Fitting a helical minibinder to YceD

The site on YceD, the large ribosomal RNA subunit accumulation protein, mixes acidic side chains with leucines, prolines and exposed loop backbone. A binder has to cover the nonpolar patches without burying charges or hydrogen-bonding groups that then lack a partner. The starting design is a 66-residue minibinder with three helices.

Target sequence: MQKVKIPRTVDPGKTAQKRLDFDGIIQVSLFKRLSESVSSVKRDAEVTLSFGHDEQRLVVISGKANIEVDLECQRCNEIFTHLCEVQFTYTPYYSEKSEEDAPEDYDLVDLNEYGEVDLIQLVEDEFILNLPQVAMHDIADCSVDSNNMVFGDIPEEVPEDKPNPFDVLKSLKRE

Starting binder: SLFEEIERELREAGFSREFARRFAQLAIQLMEQYERRGGKGDERRLERRILRLFKRFEKRIRRRRQ

Predicted structure:
Amino acid sequence: MQKVKIPRTVDPGKTAQKRLDFDGIIQVSLFKRLSESVSSVKRDAEVTLSFGHDEQRLVVISGKANIEVDLECQRCNEIFTHLCEVQFTYTPYYSEKSEEDAPEDYDLVDLNEYGEVDLIQLVEDEFILNLPQVAMHDIADCSVDSNNMVFGDIPEEVPEDKPNPFDVLKSLKRE
Amino acid sequence: SLFEEIERELREAGFSREFARRFAQLAIQLMEQYERRGGKGDERRLERRILRLFKRFEKRIRRRRQ
Repeated sequence: MQKVKIPRTVDPGKTAQKRLDFDGIIQVSLFKRLSESVSSVKRDAEVTLSFGHDEQRLVVISGKANIEVDLECQRCNEIFTHLCEVQFTYTPYYSEKSEEDAPEDYDLVDLNEYGEVDLIQLVEDEFILNLPQVAMHDIADCSVDSNNMVFGDIPEEVPEDKPNPFDVLKSLKRE
Repeated sequence: SLFEEIERELREAGFSREFARRFAQLAIQLMEQYERRGGKGDERRLERRILRLFKRFEKRIRRRRQ
């Protein structure tokens, strides 16, 4: 299969009408925000995207992507390589009605001023969203022995009892 | 910086360090896009985008359970 570079932007409606699929790469140099979130990004991302419609005639962008990043193990402080694999289903935000009609398992993606989706940003967001909050490599590979183990598990945060993040941002806007 | 202020406020509100950092990273992009588009009168749109970002984070955190 021939690999192509994923285009930065597409018109999701036209792309879905043509039922275009992409199976290619995103160059690591385009992932500035991901590079700031990890110790290093080891290679280009492999990306598969499918455009179509669901039974409700919503435009659907389905995708898979993977990349390798270096993270710092929170148990032993050594750098390790993490395979980051993501899978996602998006529908473009056209209106409040289209958002209300979207199944709960779809996520919404915004359109730019030209009515296009930024695919590079979408995939980069997915990698950032899917990074572990507490990075630890397998305990069998970790240099910390049982006598130096700090803790067995670090629970990932579930933000159910926490304030709405928009209220936090709203307080910063007052000046 | 605004990023540091967002991160600090989220941590003080009880969010983990890693969540606060990642959320701030994505949220500041939304704020910059909002400002670039003129921003005035579109606060409700920004609120929706921030709340959608939070929902996306929640979904991914829950999916990573063992």

All structures here are predicted, and every effect on binding is computed from their interfaces rather than measured. Each variant mutates only the binder and is compared with the incumbent, the best design so far.

The first variant changes arginine 48 to tryptophan and arginine 60 to tyrosine, both in helix 3. Arg48 hydrogen-bonds to target Tyr93 and pairs with Glu96; Arg60 forms salt bridges with target Asp107 and Glu126 and rests on Leu129 and Asn130. The variant scores below the starting design and has no reliable pose. Neutral rings cannot replace salt bridges, which may explain the loss.

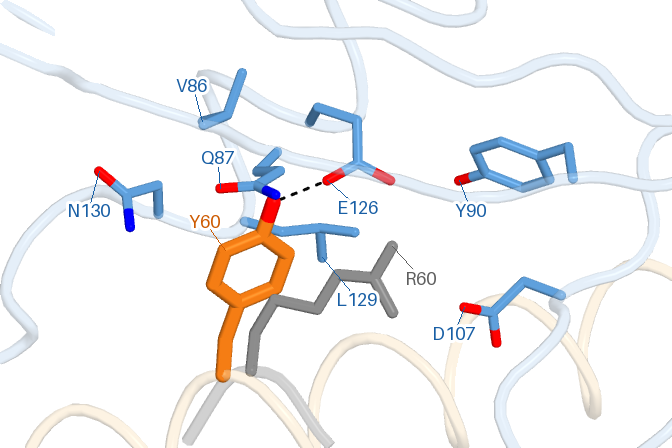
Arginine 60 to tyrosine near target Asp107, Glu126 and Leu129, with the old side chain gray, the new one orange and target residues blue. The close-ups each come from a single predicted structure, whose polar contacts are dashed; the text follows the consensus of the predictions, so the two can differ.

Next come arginine 21 to serine in helix 2 and phenylalanine 54 to valine in helix 3. Arg21 only grazes target Glu36 and Ser37, while Phe54 lies against target Pro159 and Pro165. This pair comes out behind in the prediction, with its placement uncertain. Aromatic rings stack well on proline, and valine may be too short to substitute.

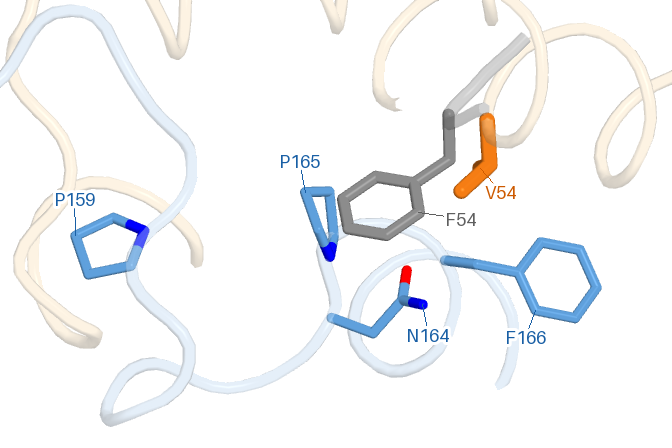
Phenylalanine 54 to valine beside target Pro159 and Pro165.

Another variant combines leucine 10 to phenylalanine, glutamate 43 to valine and arginine 48 to valine. Leu10, in helix 1, touches target Val168; Glu43, in helix 3, touches target Phe166; Arg48 holds target Tyr93 and Glu96. The combination is predicted to destabilize the complex strongly, and no dependable pose emerges. Losing the Glu96 salt bridge could contribute, as could crowding at position 10.

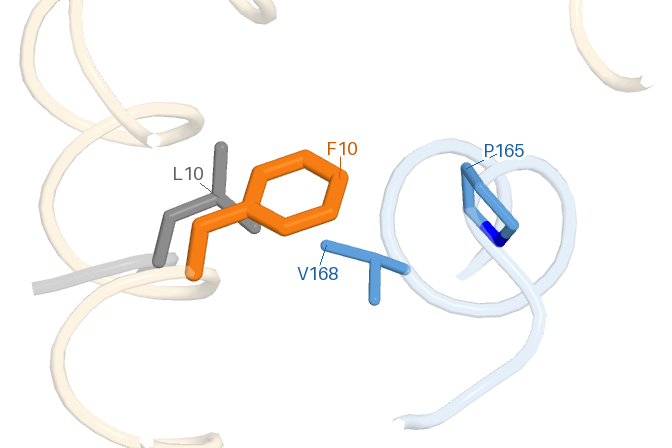
Leucine 10 to phenylalanine near target Pro165 and Val168.

Helix 3 then takes leucine 46 to lysine, arginine 52 to glutamine and glutamate 58 to alanine. Leu46 has no lasting target contact, and Glu58 touches target Pro159. Arg52 lies along target Tyr93 and Leu108 and pairs with Glu99 and Asp110. The result scores far below the incumbent, without a trustworthy pose. Glutamine gives up the charge that suits those carboxylates, and lysine might disturb the binder's own packing.

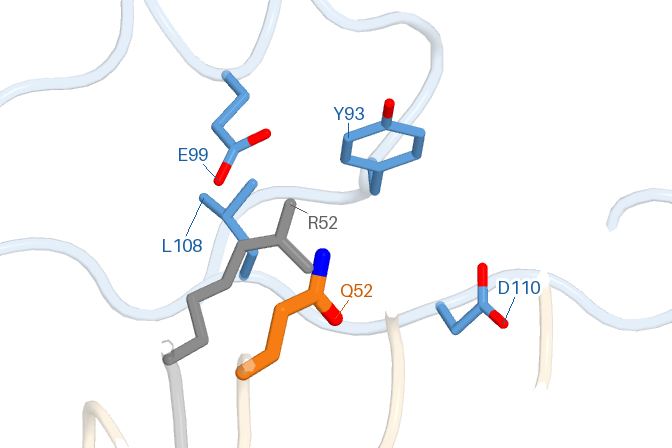
Arginine 52 to glutamine among target Tyr93, Glu99, Leu108 and Asp110.

Arginine 22 to tryptophan and glutamine 33 to threonine, in helix 2, are tried with phenylalanine 54 to leucine. Arg22 covers target Ile128 and Leu131 and hydrogen-bonds to the backbone of Leu131 and Pro132. Binder Gln33 has no steady partner, and Phe54 sits on the two target prolines. In the prediction this set falls far behind. The pose is unresolved, so blaming tryptophan's bulk or the missing phenyl ring is conjecture.

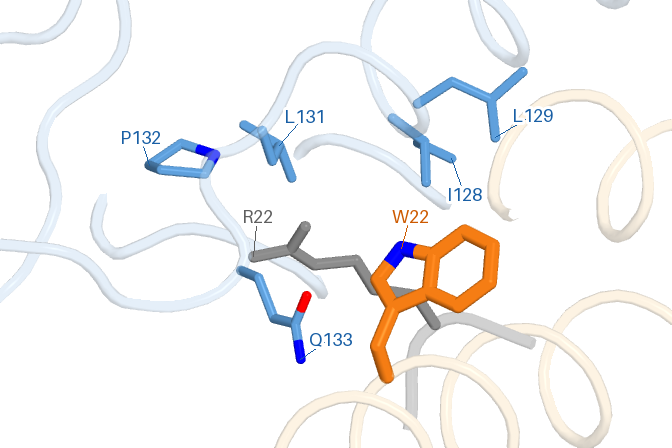
Arginine 22 to tryptophan beside target Ile128, Leu131 and Pro132.

The next pair is phenylalanine 15 to tyrosine and glutamate 43 to arginine. Phe15, in the loop after helix 1, contacts target Pro159, Lys162 and Pro163, and Glu43 meets target Phe166. The variant scores below the incumbent and cannot be placed with confidence. Either the added hydroxyl or the reversed charge could be responsible.

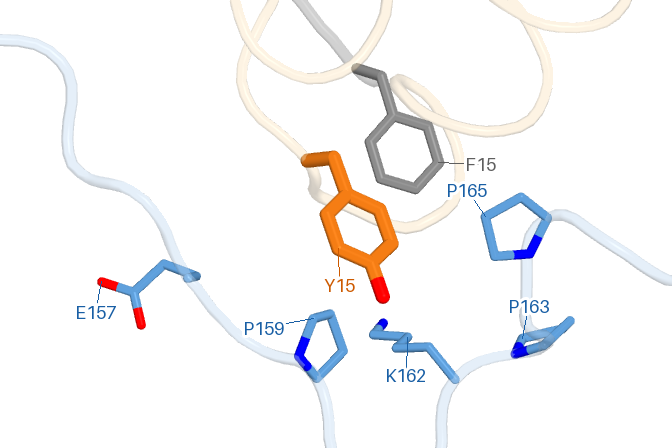
Phenylalanine 15 to tyrosine near target Pro159, Lys162 and Pro163.

Arginine 22 to isoleucine is paired with arginine 52 to valine. Arg22 bonds to the target backbone at Leu131 and Pro132, and Arg52 pairs with target Glu99 and Asp110. Together they are predicted to destabilize the complex, again leaving no reliable pose. Short branched side chains probably lack the reach these positions need, and valine forms no salt bridge.

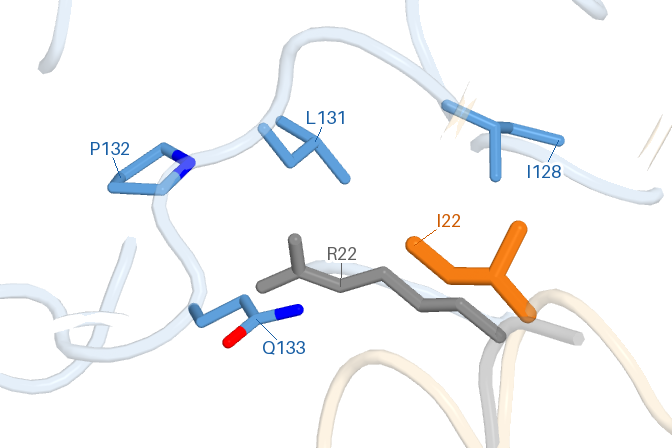
Arginine 22 to isoleucine near target Ile128, Leu131 and Pro132, with the variant laid onto the earlier design's pose.

Phenylalanine 15 to tryptophan and phenylalanine 54 to leucine alter two rings that both touch target Pro159. Phe15 also meets target Lys162 and Pro163, and Phe54 meets Pro165. The variant comes out behind in the prediction. Trp15 contacts target Lys162 and Pro165 and hydrogen-bonds to the Pro163 backbone, while Leu54 keeps only Pro165. Neither now covers Pro159, a plausible cost.

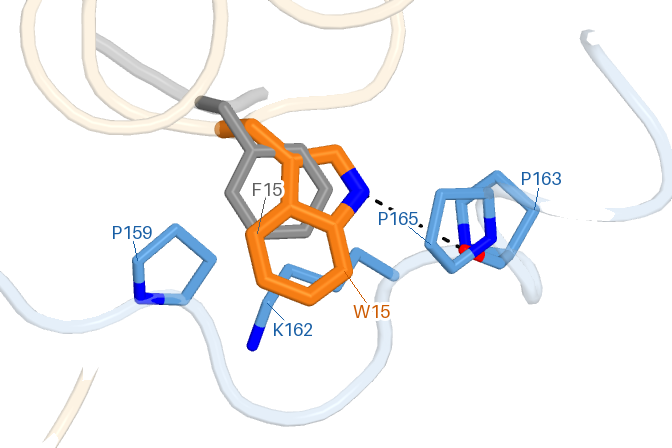
Phenylalanine 15 to tryptophan among target Pro159, Lys162, Pro163 and Pro165, with the old binder laid onto the new pose.

Glutamine 29 to glycine, in helix 2, comes with arginine 64 to glutamine, near the end of helix 3. Gln29 hydrogen-bonds to target Arg33 and Gln121. Arg64 bonds to the target's Leu129 backbone, touches Asn130 and Pro132, and pairs with Glu156. This variant scores above the starting design and becomes the incumbent. Gly29 has no steady contact, but Gln64 hydrogen-bonds to the backbone of target Asn130, Leu131 and Gln133. An amide both donates and accepts hydrogen bonds, which may suit this loop, though the glycine's share is unknown.

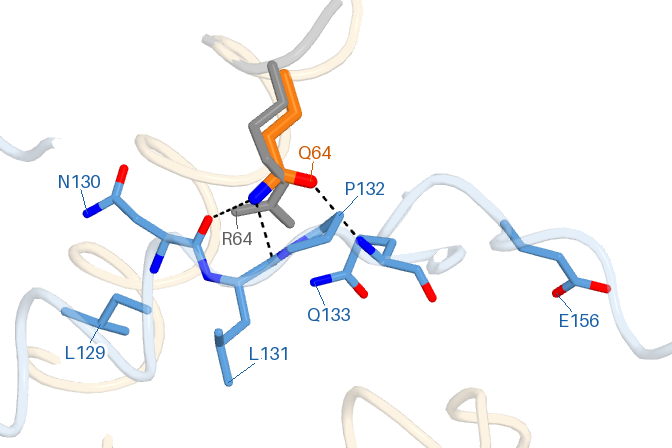
Arginine 64 to glutamine beside target Asn130, Leu131, Gln133 and Glu156.

On that background come phenylalanine 19 to alanine, arginine 22 to tyrosine and isoleucine 50 to leucine. Phe19, in helix 2, brushes target Gln133; Arg22 sits at target Ile128, Leu131 and Pro132; Ile50, in helix 3, touches target Pro165 and Phe166. The trio is predicted to stabilize the complex, and all three are kept. The pose shifts: the Ala19 backbone bonds to target Gln133, Tyr22 packs against target Ser37, Ile128 and Leu131, and Leu50 meets target Phe166 and Leu169. Tyrosine may offer reach and a flat face without tryptophan's bulk, but no mutation is isolated.

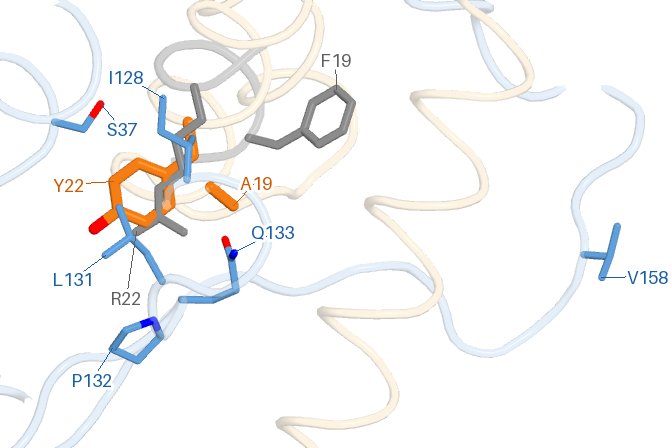
Arginine 22 to tyrosine and phenylalanine 19 to alanine near target Ser37, Ile128, Leu131 and Gln133.

The following variant makes phenylalanine 15 to serine and arginine 65 to histidine. Phe15 now rests on target Ile154, and Arg65, at the end of helix 3, touches target Glu156 and pairs with Asp153. It scores below the incumbent. In a shifted pose, Ser15 has no stable partner and His65 only skims target Gln133. The lost ring contact and salt bridge likely both count.

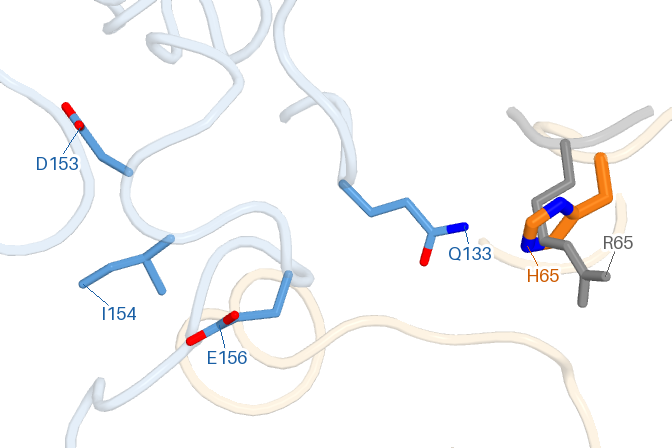
Arginine 65 to histidine near target Gln133, Asp153 and Glu156.

Glycine 29 to threonine and arginine 37 to tryptophan, in helix 2, accompany isoleucine 61 to histidine in helix 3. The Gly29 backbone bonds to target Gln121, binder Arg37 bonds to the target's Leu111 backbone, and Ile61 touches target Gln133. The prediction puts this variant far behind, with no credible pose. Threonine may obstruct the close approach that glycine allows, and tryptophan may fail to replace arginine's hydrogen bond.

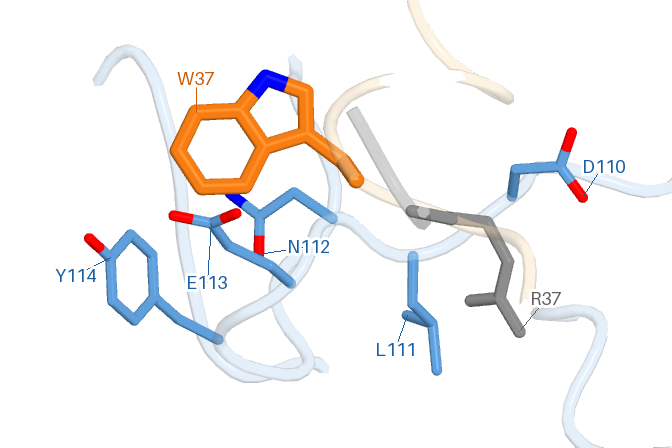
Arginine 37 to tryptophan near target Asp110, Leu111 and Glu113, with the variant laid onto the earlier design's pose.

Glutamine 33 to aspartate joins arginine 45 to glutamate. Binder Gln33 lies against target Asp110 and Gln121, and Arg45, in helix 3, touches target Tyr93 and pairs with Asp110. A large destabilization of the complex is predicted. The binder shifts, Asp33 touches the target's Arg33, and Glu45 loses steady contact. Repulsion is the likely cause, since both mutations put acid where the binder faced Asp110.

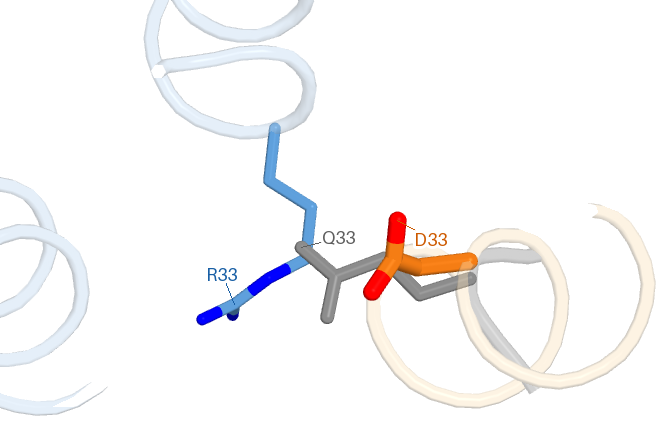
Glutamine 33 to aspartate beside the target's Arg33, with the old binder laid onto the new pose.

Phenylalanine 15 to tyrosine returns, now with glutamine 25 to alanine in helix 2. Phe15 contacts target Ile154. Gln25 hydrogen-bonds to target Glu36 and, through its backbone, to target Arg33, which it also lies against. The pair scores below the incumbent. Tyr15 moves to target Lys162 and Pro165, while Ala25 keeps the backbone bond, touches target Ile128 and drops Glu36. The contacts do not settle which mutation is costly.

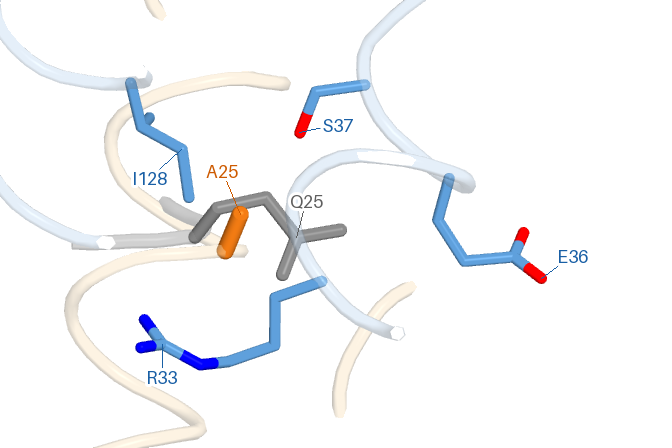
Glutamine 25 to alanine near target Arg33, Glu36 and Ile128.

Helix 2 next receives leucine 26 to methionine and arginine 37 to asparagine. Leu26 sits on target Asp125, Ile128 and Leu129, and binder Arg37 holds target Leu111. This variant comes out far behind in the prediction. The pose moves, Met26 loses Ile128, and Asn37 finds no regular partner. The binder's backbone bonds from Ala19 and Gly29 also vanish, suggesting that helix 2 is less well seated.

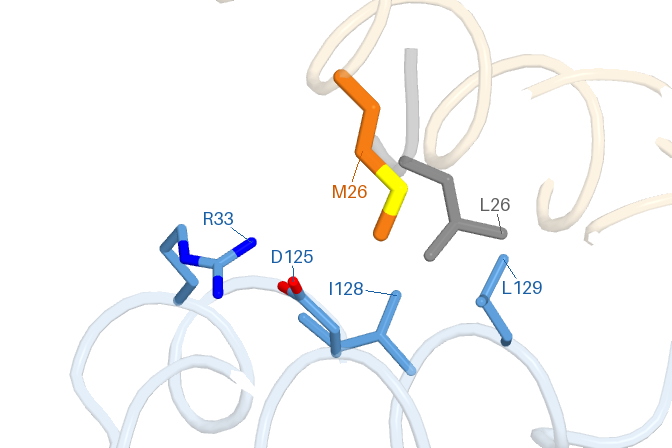
Leucine 26 to methionine beside target Asp125, Ile128 and Leu129.

Isoleucine 6 to alanine and glutamate 9 to histidine, in helix 1, are combined with tyrosine 22 to tryptophan. Ile6 touches target Leu169, Glu9 touches target Pro165 and Val168, and Tyr22 covers target Ser37, Ile128 and Leu131. The set scores far below the incumbent. Ala6 switches to target Leu172, and His9 is left with glancing contacts. Trp22 retains tyrosine's partners, adds target Pro132 and Gln133, and bonds to the Ser37 backbone. Its extra contacts bring no net predicted gain; weaker helix 1 packing or a poor fit of the larger ring may outweigh them.

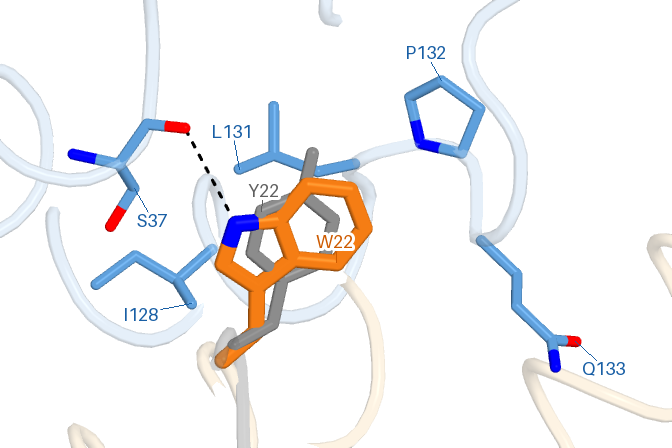
Tyrosine 22 to tryptophan among target Ser37, Ile128, Leu131, Pro132 and Gln133.

Glutamine 25 to alanine is also tried with isoleucine 28 to arginine, one helical turn away. Gln25 engages target Arg33 and Glu36, whereas Ile28 has no steady contact. The pair comes out ahead in the prediction and becomes the incumbent. Ala25 preserves the backbone bond, and Arg28 lies against target Arg33 and forms a salt bridge with Glu36. Arginine apparently takes over Glu36, which could explain why Ala25 fares better here than alongside Tyr15, though keeping Phe15 may matter too.

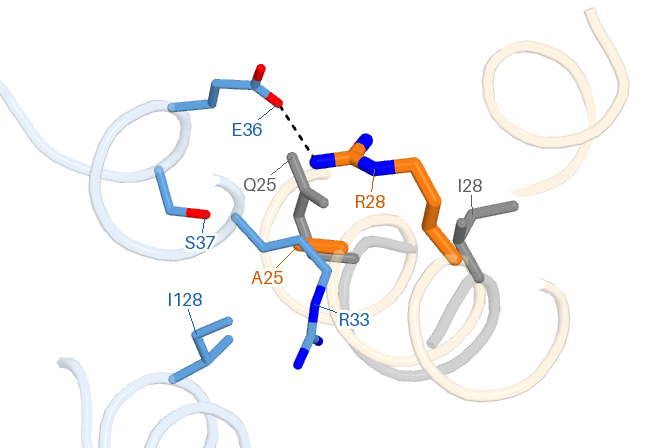
Glutamine 25 to alanine and isoleucine 28 to arginine near target Arg33 and Glu36.

This design is the best overall. It carries Ala19, Tyr22, Ala25, Arg28, Gly29, Leu50 and Gln64, scores far above the start, and has a confidently predicted interface.

Final binder: SLFEEIERELREAGFSREAARYFAALARGLMEQYERRGGKGDERRLERRLLRLFKRFEKRIRRQRQ

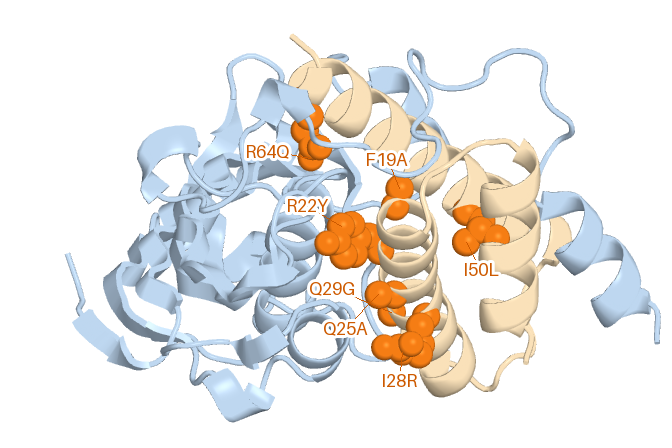
The final complex, with the target pale blue, the binder pale orange and side chains that differ from the start as orange spheres.

The predictions favor a binder that meets YceD's acids with arginine. On helix 3, Arg48 pairs with target Glu96, Arg49 with Asp110, Arg52 with Glu99, and Arg56 and Arg60 with Glu126. On helix 2, Arg28 pairs with target Glu36. Exposed target backbone takes hydrogen bonds from binder Arg37 at Leu111 and from Gln64 at Leu131 and Gln133.

For the nonpolar patches, they favor Tyr22, Leu26 and Phe57 over the target's Ile128, Leu129 and Leu131, Leu50 on target Leu169, and phenylalanines at 15 and 54 against target Pro159 and Pro165. Small residues at 25 and 29 accompany backbone bonds to target Arg33 and Gln121.

The changes to avoid appear to be acids facing target Asp110, removal of the arginines at 37, 48, 52 and 60, replacement of Phe15 or Phe54, and tryptophan at 22. Every variant carries several mutations, so these predicted preferences are firmer for the combinations than for any single residue.